User: The target is a dTDP-4-dehydrorhamnose 3,5-epimerase family protein from a Planctomycetales bacterium.

Target sequence: MSLADVLIKELKEFSNEQGSVQHMLRADDPEFYRGFGEIYFSTINPSVIKGWHCHRDQISVLSCVHGSVLLVLHHAGKFREVQFGDGQRRLVLIPAGIDYAWQNRGPEPAILANCSTHVYDPAKNEKRALDDIHFNWPT

Starting minibinder sequence: DIEFDDDDDDVDARARPDPDNPNRLLVYIRFRKGVDPELLRRFLRAAMYYFRALLSIFGGDIEVRVEIIS

Predicted structure:
């Protein structure tokens, strides 16, 4: 598996006066829907960086449902950067074995969704310190 | 209880199929006491919309469990 196997799709968001609606991950999109184990929603405060995460056997499909986030992917000393969230709605498929971390780039808490092909198993998921993989995070 | 992989979140949520009942989606919501109510409201709206979309895949029931942490 390599960074070339990371998939990115632009999404559209439809809004009206009662709110906004978008379909982020669809069962009828086999390029991105690889099965469902669980979905996880989390929040992150401005400027905070979370990571590095790496999953042994799960595929992760990420979206930023509120806010502005810089996602950084790492494998074998190479990096790939993805900005997404409000105004740049994207779906990102991350294969097993790819390291990833993300930073809230906006002024308010961001909400990130991760749809995993597997139920969370702490024995199969790794989190390494941010300085174990050196990346120059913007200020 | 489900373990979260990041315990510094002000609010998070997780949903998975019930291993004992394939027609049920188990939803776990966790938030810190004192979390900004507007953040919690926005979070719950986004998460519940997505959980409802997932029910169309399962065709079943939802069970919600809530935990407030300090």
């Amino acid at each position: 598996m390599s960074l070339a196997d990371v998939l990115i799709k632009e999404l559209k968001e439809f809004s009206n006066e009662q709110g906004s609606v978008q379909h982020m991950l669809r069962a009828d999109d086999p390029e991105f829907y690889r099965g469902f184990g669980e979905i996880y929603f989390s929040t992150i405060n401005p400027s905070v960086i979370k990571g590095w995460h790496c999953h042994r056997d799960q595929i992760s499909v990420l979206s930023c449902v509120h806010g502005s986030v810089l996602l950084v992917l790492h494998h074998a000393g190479k990096f790939r950067e993805v900005q997404f969230g409000d105004g740049q709605r994207r779906l990102v498929l991350i294969p097993a074995g790819i390291d990833y971390a993300w930073q809230n780039r906006g002024p308010e808490p961001a909400i990130l969704a991760n749809c995993s092909t597997h139920v969370y198993d702490p024995a199969k998921n790794e989190k390494r310190a941010l300085d174990d993989i050196h990346f120059n995070w913007p200020t | 209880d489900i373990e979260f992989d990041d315990d510094d979140d002000d609010v998070d949520a997780r949903a998975r199929p019930d291993p004992d009942n394939p027609n049920r989606l188990l939803v776990y919501i966790r938030f810190r006491k004192g979390v900004d109510p507007e953040l919690l409201r926005r979070f719950l709206r986004a998460a519940m919309y997505y959980f409802r979309a997932l029910l169309s895949i399962f065709g079943g029931d939802i069970e919600v469990r809530v935990e407030i942490i300090s």

Advisor: All structures and binding effects discussed here are predicted by computer, not measured in a laboratory.

User: The first design makes Asp10Leu in a binder loop and Ala46Ile in its helix. Asp10 grazes target Thr43 and Asn45, and Ala46 grazes target Phe41 and Val65. What happens?

Advisor: It is predicted to bind better and becomes the template. Leu10 rests against target Asn45 and hydrogen-bonds through its backbone to target Thr43, while Ile46 meets target Val65. Larger hydrophobic side chains probably fill loosely occupied space, though either change could be responsible.

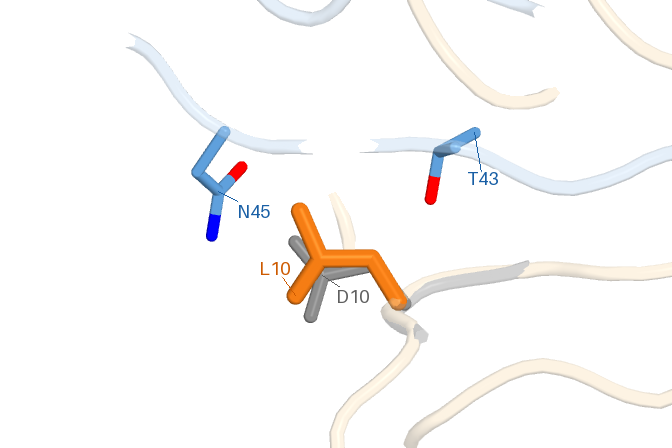
Asp10Leu beside target Thr43 and Asn45, with the old side chain gray, the new one orange and target residues blue. The close-ups each come from a single predicted structure, whose polar contacts are dashed; the text follows the consensus of the predictions, so the two can differ.

User: What about Glu3Gly and Leu54Met? Loop residue Glu3 lies against target Tyr120, and helix residue Leu54 against target Phe36.

Advisor: Predicted affinity is about the same, so the template stays. Met54 reaches target Phe36 and Ile39, but Gly3 only brushes target Tyr40, and neighboring loop residues lose contact with that ring. Gains and losses may cancel.

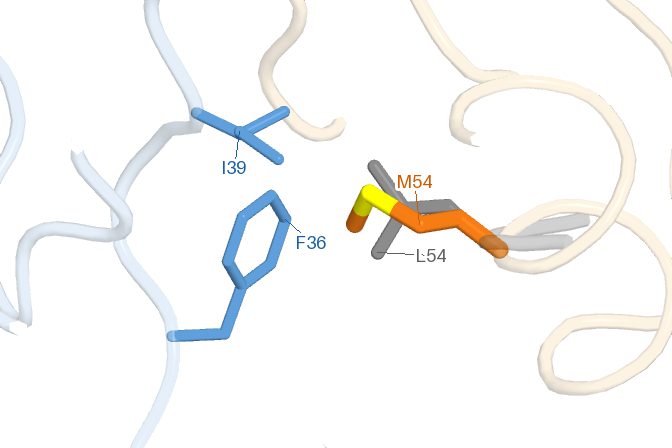
Leu54Met with target Phe36 and Ile39.

User: Next are Asp9Glu and Tyr50Asp. In the loop, Asp9 hydrogen-bonds to target Tyr40 and pairs with target Lys50. In the helix, Tyr50 touches target Met24, Phe41 and Val65 and hydrogen-bonds to the backbone of target Gln22.

Advisor: This design is predicted to bind far worse. Glu9 preserves both interactions, whereas Asp50 keeps only target Phe41. The likely cost is replacing a broad aromatic ring with a short, charged group in hydrophobic surroundings.

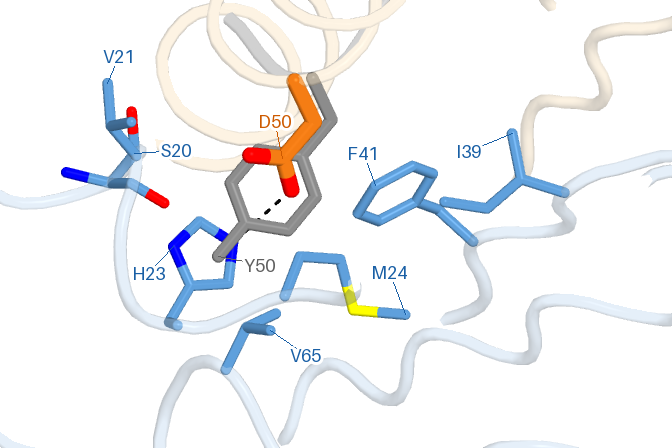
Tyr50Asp among target Val21, Met24, Phe41, Val65 and nearby residues.

User: And Ala15Val, Phe51Ala and Phe58Leu? Ala15, in the binder's first strand, makes a backbone hydrogen bond with target Ile39. In the helix, Phe51 covers target Ile39 and Phe41, and Phe58 touches target Phe36.

Advisor: Predicted affinity is lower. Val15 keeps the backbone bond and reaches target Phe41, and Leu58 still meets target Phe36, but Ala51 has no lasting contact. Removing the ring at 51 plausibly leaves a hydrophobic patch uncovered.

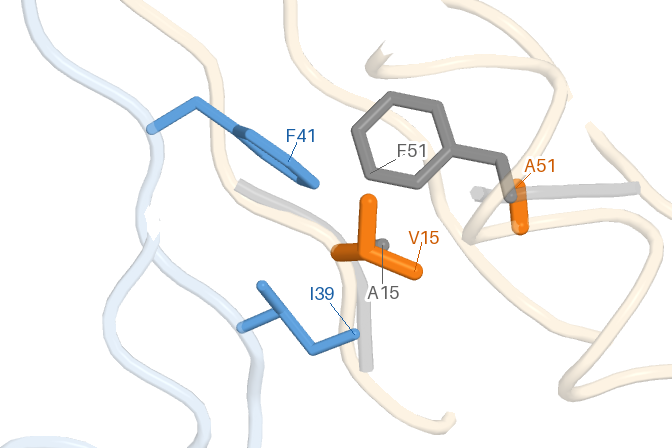
Ala15Val and Phe51Ala near target Ile39 and Phe41.

User: How do the helix changes Leu39Ile, Tyr49Arg and Phe58Arg fare? The old residues touch target Pro109, Val21 and Phe36, respectively.

Advisor: Together they are predicted to bind better, and all three enter the template. Binder Ile39 stays against target Pro109, Arg49 lies along target Glu17, and Arg58 makes no regular contact. A positive charge beside that glutamate may help. Added arginines could also suit a binder so rich in acidic residues.

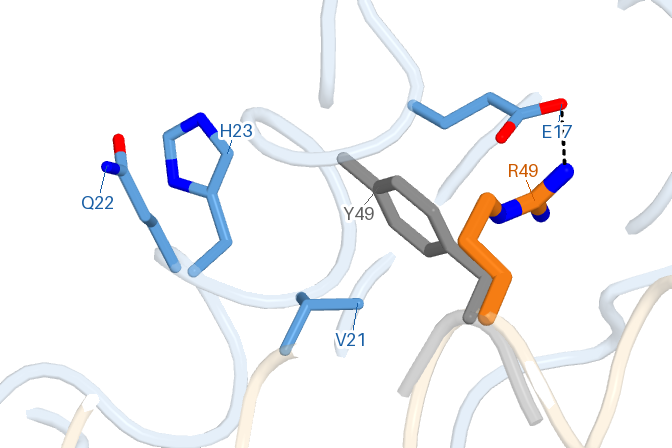
Tyr49Arg near target Glu17, Val21, Gln22 and His23.

User: Now take Phe4Glu, Arg14Tyr and Tyr50Leu. Loop residue Phe4 and strand residue Arg14 both touch target Tyr40, and Arg14 forms a salt bridge with target Glu38. Tyr50 contacts target Ser20, Val21, Met24, Phe41 and Val65.

Advisor: Predicted affinity is far lower, and the binder cannot be placed reliably. Leucine may lack the reach of Tyr50, but losing the Phe4 ring or the Arg14 charge could also matter.

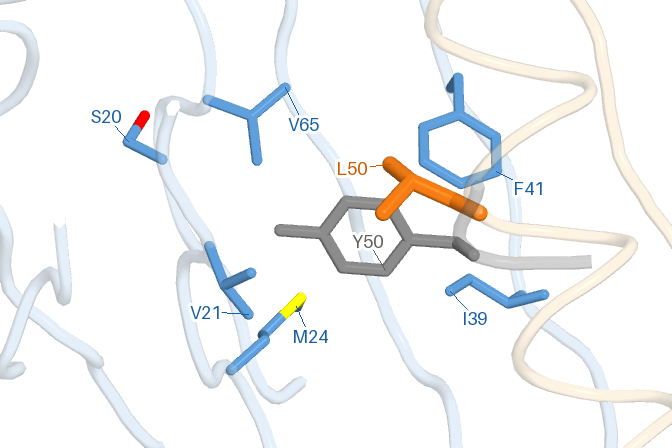
Tyr50Leu with target Ser20, Val21, Met24, Ile39, Phe41 and Val65.

User: What do Glu3Pro and Phe31Leu do? Glu3 sits against target Tyr120, while Phe31, in the binder's second strand, has no consistent target contact.

Advisor: The design is predicted to bind better and takes over as the template. Pro3 only skims target Tyr120, and Leu31 stays off the interface. However, binder Ile2 now meets target Tyr40 and Tyr120, and binder Asp8 meets target Val48. Proline may stiffen the loop in a useful shape, although an indirect effect of Leu31 is possible.

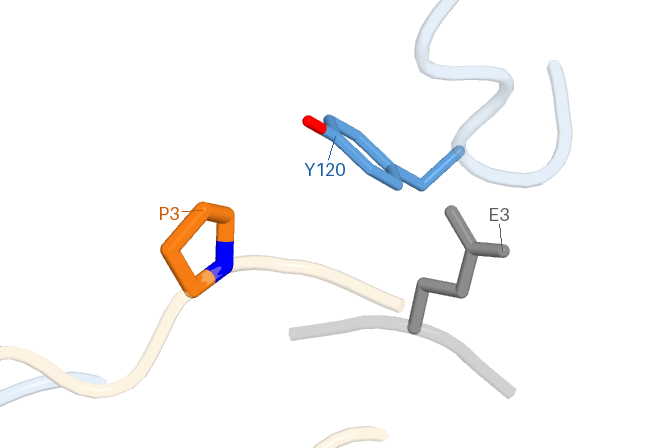
Glu3Pro beside target Tyr120, with the old binder laid onto the new pose.

User: Consider Asp1Asn, Ala15Thr and Ile57Val. The terminal Asp1 brushes target Tyr120, Ala15 pairs with the backbone of target Ile39, and helix residue Ile57 touches target Leu25.

Advisor: This combination is predicted to bind much worse. Thr15 keeps the pairing and leans on target Ile39, but Asn1 and Val57 have no lasting contacts, and binder Ile2 and Asp8 lose their packing. The shorter valine may fall short of target Leu25, and threonine may fit poorly against the target's strand.

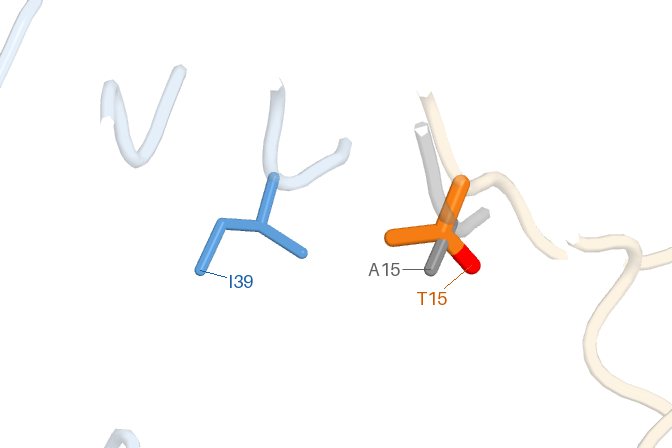
Ala15Thr against target Ile39.

User: How about Ile2Glu and Phe43Val? Ile2 touches target Tyr40 and Tyr120. The binder's helix residue Phe43 spans target Phe41, Ser42, Thr43 and Ile111.

Advisor: Predicted affinity drops. Glu2 only grazes target Tyr120, Val43 retains just target Thr43 and Ile111, and binder Asp12 loses its contacts. Both changes remove hydrophobic surface, so both may contribute.

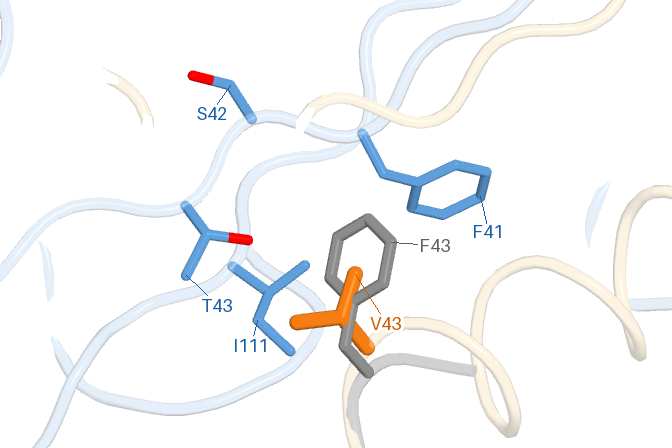
Phe43Val with target Phe41, Ser42, Thr43 and Ile111.

User: Ile39Leu and Arg49Tyr restore two starting residues. Binder Ile39 touches target Pro109, and Arg49 has a salt bridge with target Glu17. What follows?

Advisor: The design is predicted to bind worse. Leu39 touches target Thr43 and Pro109, and Tyr49 moves to target Gln18. The salt bridge disappears, as does one between binder Arg42 and target Glu108. Since Arg58 remains, the earlier gain probably owes something to position 39 or 49, with charge pairing a plausible reason.

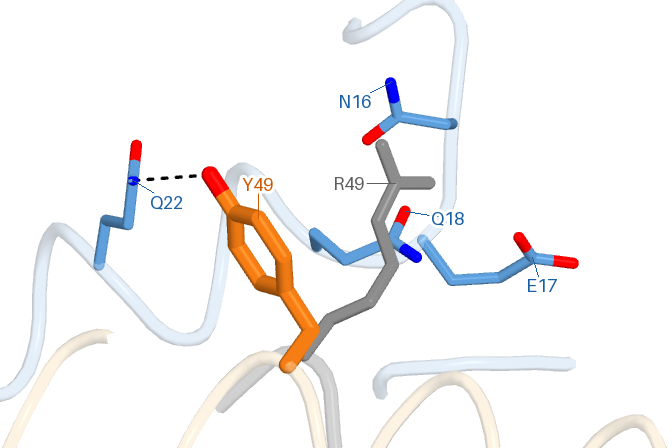
Arg49Tyr near target Asn16, Glu17, Gln18 and Gln22.

User: Next come Ala15Arg and Pro17Glu in the first strand. Ala15 bonds to the backbone of target Ile39, and Pro17 rests on target Phe36.

Advisor: Predicted affinity is far lower, with no dependable binding arrangement. Both changes bring charge to hydrophobic residues, and the long arginine may also crowd the paired strands.

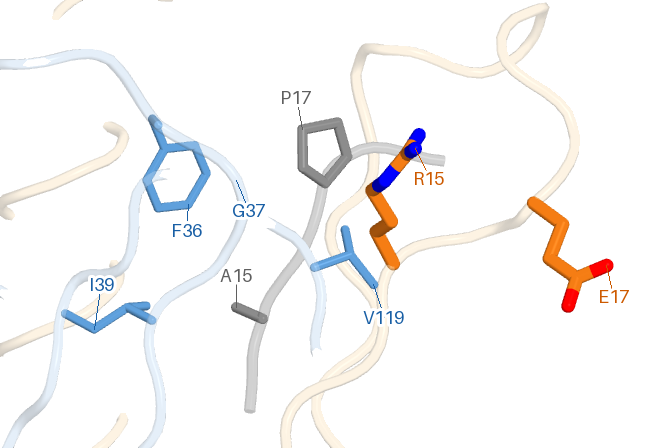
Ala15Arg and Pro17Glu near target Phe36, Gly37, Ile39 and Val119, with the variant laid onto the earlier design's pose.

User: What if Phe43Val comes with Val11Ala? Strand residue Val11 lightly touches target Ser42 and Thr43, which binder Phe43 contacts along with target Phe41 and Ile111.

Advisor: It is predicted to bind far worse, and its position on the target is uncertain. Shrinking two side chains over the same patch may leave a gap. Both designs containing Val43 lose ground, which suggests the ring matters, though neither tests it alone.

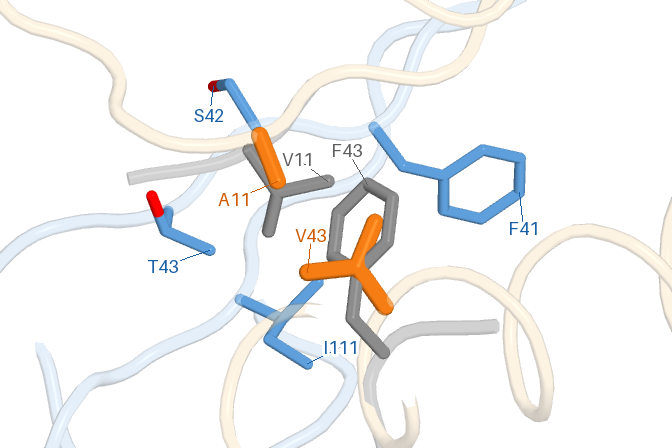
Phe43Val and Val11Ala by target Phe41, Ser42, Thr43 and Ile111.

User: And Asp12Ser with Ile46Lys? Strand residue Asp12 touches target Tyr40 and Ser42, hydrogen-bonding to the tyrosine. Ile46 touches target Glu17, Val65 and His66.

Advisor: Predicted affinity falls sharply. Ser12 keeps both neighbors but loses the hydrogen bond. Lys46 gives up the packing for a hydrogen bond to the backbone of target Val65, probably a poor exchange at a site that suits a hydrophobic side chain.

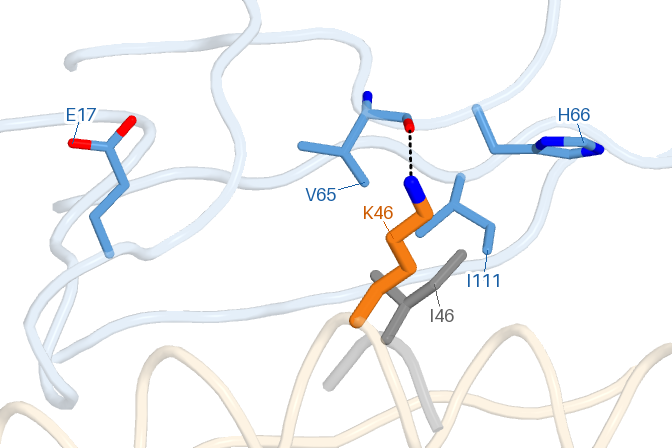
Ile46Lys with target Glu17, Val65, His66 and Ile111.

User: What of Ala15Ser and Arg45Gln? Ala15 pairs with target Ile39, and helix residue Arg45 has no regular target contact.

Advisor: The pair is predicted to bind far worse, and no trustworthy pose emerges. The contacts do not explain this. Serine is small, so crowding cannot account for every loss involving position 15. A poorly satisfied hydroxyl or the removal of Arg45's charge might contribute.

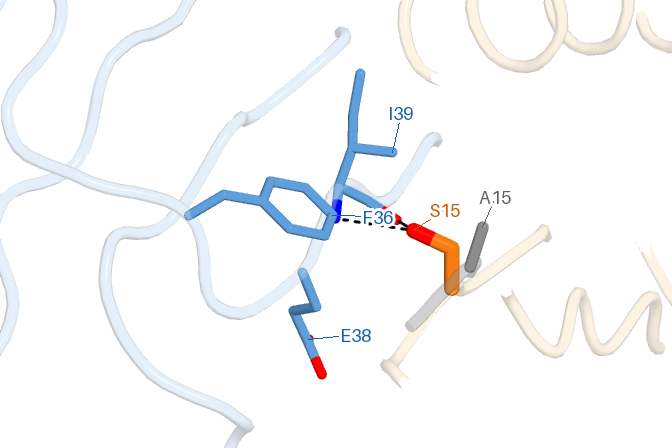
Ala15Ser near target Phe36, Glu38 and Ile39.

User: Another design combines Asp1Gly, Asp12Gln and Pro17Ala. Asp1 skims target Tyr120, Asp12 contacts target Tyr40 and Ser42, and Pro17 meets target Phe36.

Advisor: Its predicted affinity is lower. Gly1 loses touch, Gln12 keeps the hydrogen bond to target Tyr40 without the close packing, and Ala17 merely brushes target Gly37. The hydrogen bond alone may not be enough, and target Phe36 also loses a partner.

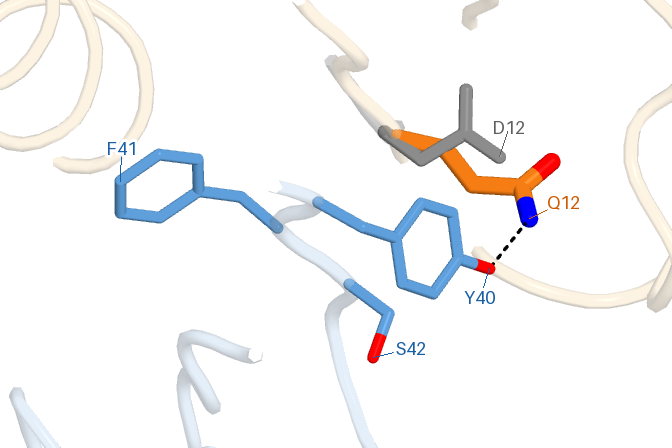
Asp12Gln beside target Tyr40, Phe41 and Ser42.

User: Leu10Asp and Ile46Ala reverse the first design's changes. Leu10 touches target Asn45 and Pro109, and Ile46 touches target Glu17, Val65 and His66. What is the result?

Advisor: The reversal is predicted to bind much worse and has no reliable pose. This agrees with the first design in suggesting that hydrophobic bulk matters at one or both positions.

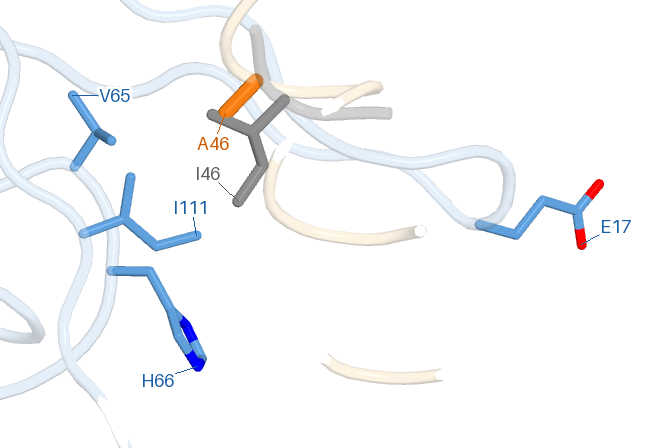
Ile46Ala with target Glu17, Val65, His66 and Ile111.

User: How do Val11Gln, Arg14Glu and Ala47Trp fare? Val11 grazes target Ser42 and Thr43, Arg14 lies on target Tyr40, and helix residue Ala47 sits against target Phe41.

Advisor: Predicted affinity is far lower, and the binder's placement is unresolved. Tryptophan may not fit in alanine's space, and Glu14 could repel nearby target Glu38. The effect of Gln11 cannot be separated from these.

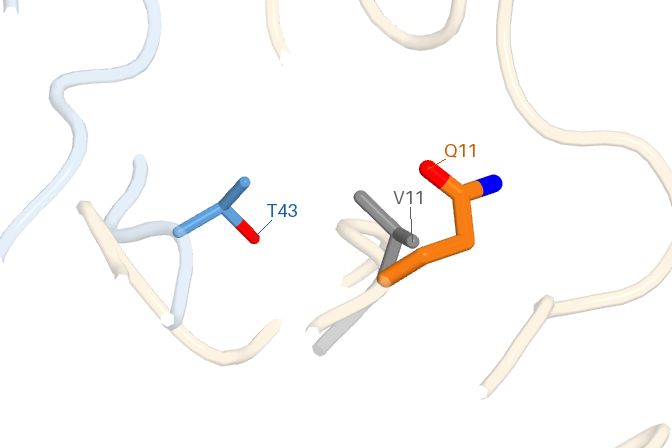
Val11Gln near target Thr43, with the variant laid onto the earlier design's pose.

User: What about Val11Ala, Arg30Lys and Phe51Tyr? Val11 brushes target Ser42 and Thr43, Arg30 in the second strand brushes target Tyr40, and Phe51 covers target Ile39 and Phe41.

Advisor: This design is predicted to bind far worse. Ala11 makes backbone hydrogen bonds with target Thr43, and Lys30 loses contact. Tyr51 keeps both neighbors and adds a hydrogen bond to the backbone of target Ile39, while binder Ile2 and Asp8 lose their packing. Burying a hydroxyl may be costly, but Ala11 is also suspect, having appeared in another large loss.

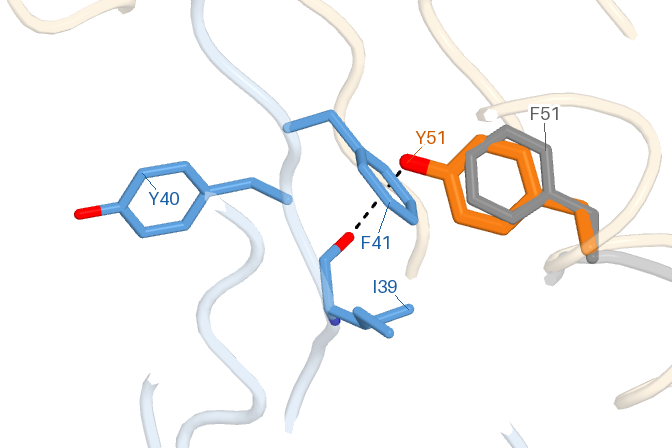
Phe51Tyr with target Ile39, Tyr40 and Phe41.

User: And Asp12His with Ala13Ile? In the first strand, Asp12 hydrogen-bonds to target Tyr40 and touches target Ser42, while Ala13 pairs with the backbone of target Phe41.

Advisor: Predicted affinity is much lower. His12 stays against both residues but loses the hydrogen bond. Ile13 keeps the pairing and adds side-chain contact with target Phe41, yet binder Ile2 and Asp8 again lose their packing. The extra bulk may shift the strand and the loop before it.

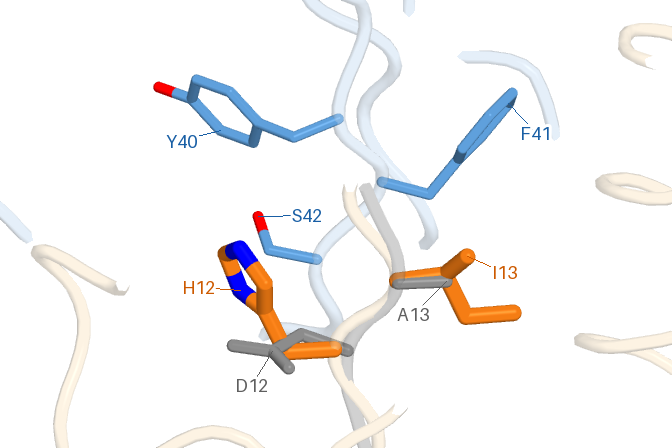
Asp12His and Ala13Ile along target Tyr40, Phe41 and Ser42.

User: Which design comes out best overall?

Advisor: The seventh, which carries Glu3Pro, Asp10Leu, Phe31Leu, Leu39Ile, Ala46Ile, Tyr49Arg and Phe58Arg. It is predicted to bind far better than the starting binder, with a confidently modelled interface.

Final sequence: DIPFDDDDDLVDARARPDPDNPNRLLVYIRLRKGVDPEILRRFLRIAMRYFRALLSIRGGDIEVRVEIIS

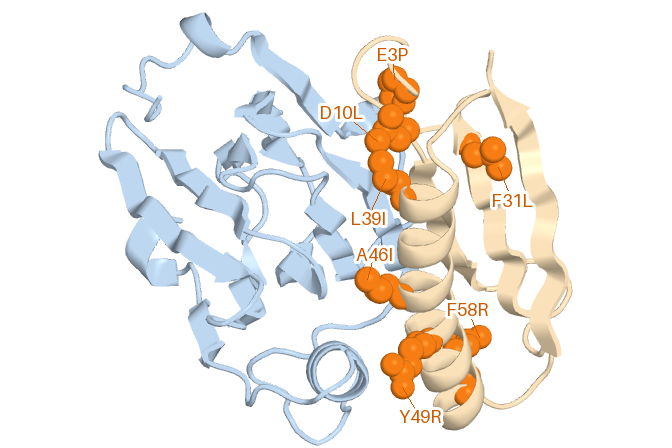
The whole final complex, with the target pale blue, the binder pale orange and side chains that differ from the start as orange spheres.

User: What does this target want from a binder?

Advisor: The predictions favor a strand paired with the target's own, backed by a helix with a hydrophobic face. Because changes always come in groups, individual preferences remain inferences.

In the strand, small, nonpolar Ala13 and Ala15 make backbone bonds to target Phe41 and Ile39. Asp12 combines a hydrogen bond with close packing at target Tyr40, and Pro17 covers target Phe36. In the helix, the predictions favor aromatic Phe43, Tyr50 and Phe51 around target Phe41, a small Ala47 among them, and hydrophobic Ile46 against target Val65. The binder's loop adds nonpolar contacts through Ile2 and Leu10.

Charge is favored around the edges, where binder Arg16, Arg42 and Arg49 pair with target Glu38, Glu108 and Glu17, and binder Asp8 and Asp9 pair with target Lys50.

The predictions argue against shrinking the aromatic residues, putting charge at binder positions 46 or 50, enlarging the alanines at 13, 15 or 47, and making position 15 polar. They also warn against giving up close packing for an extra hydrogen bond.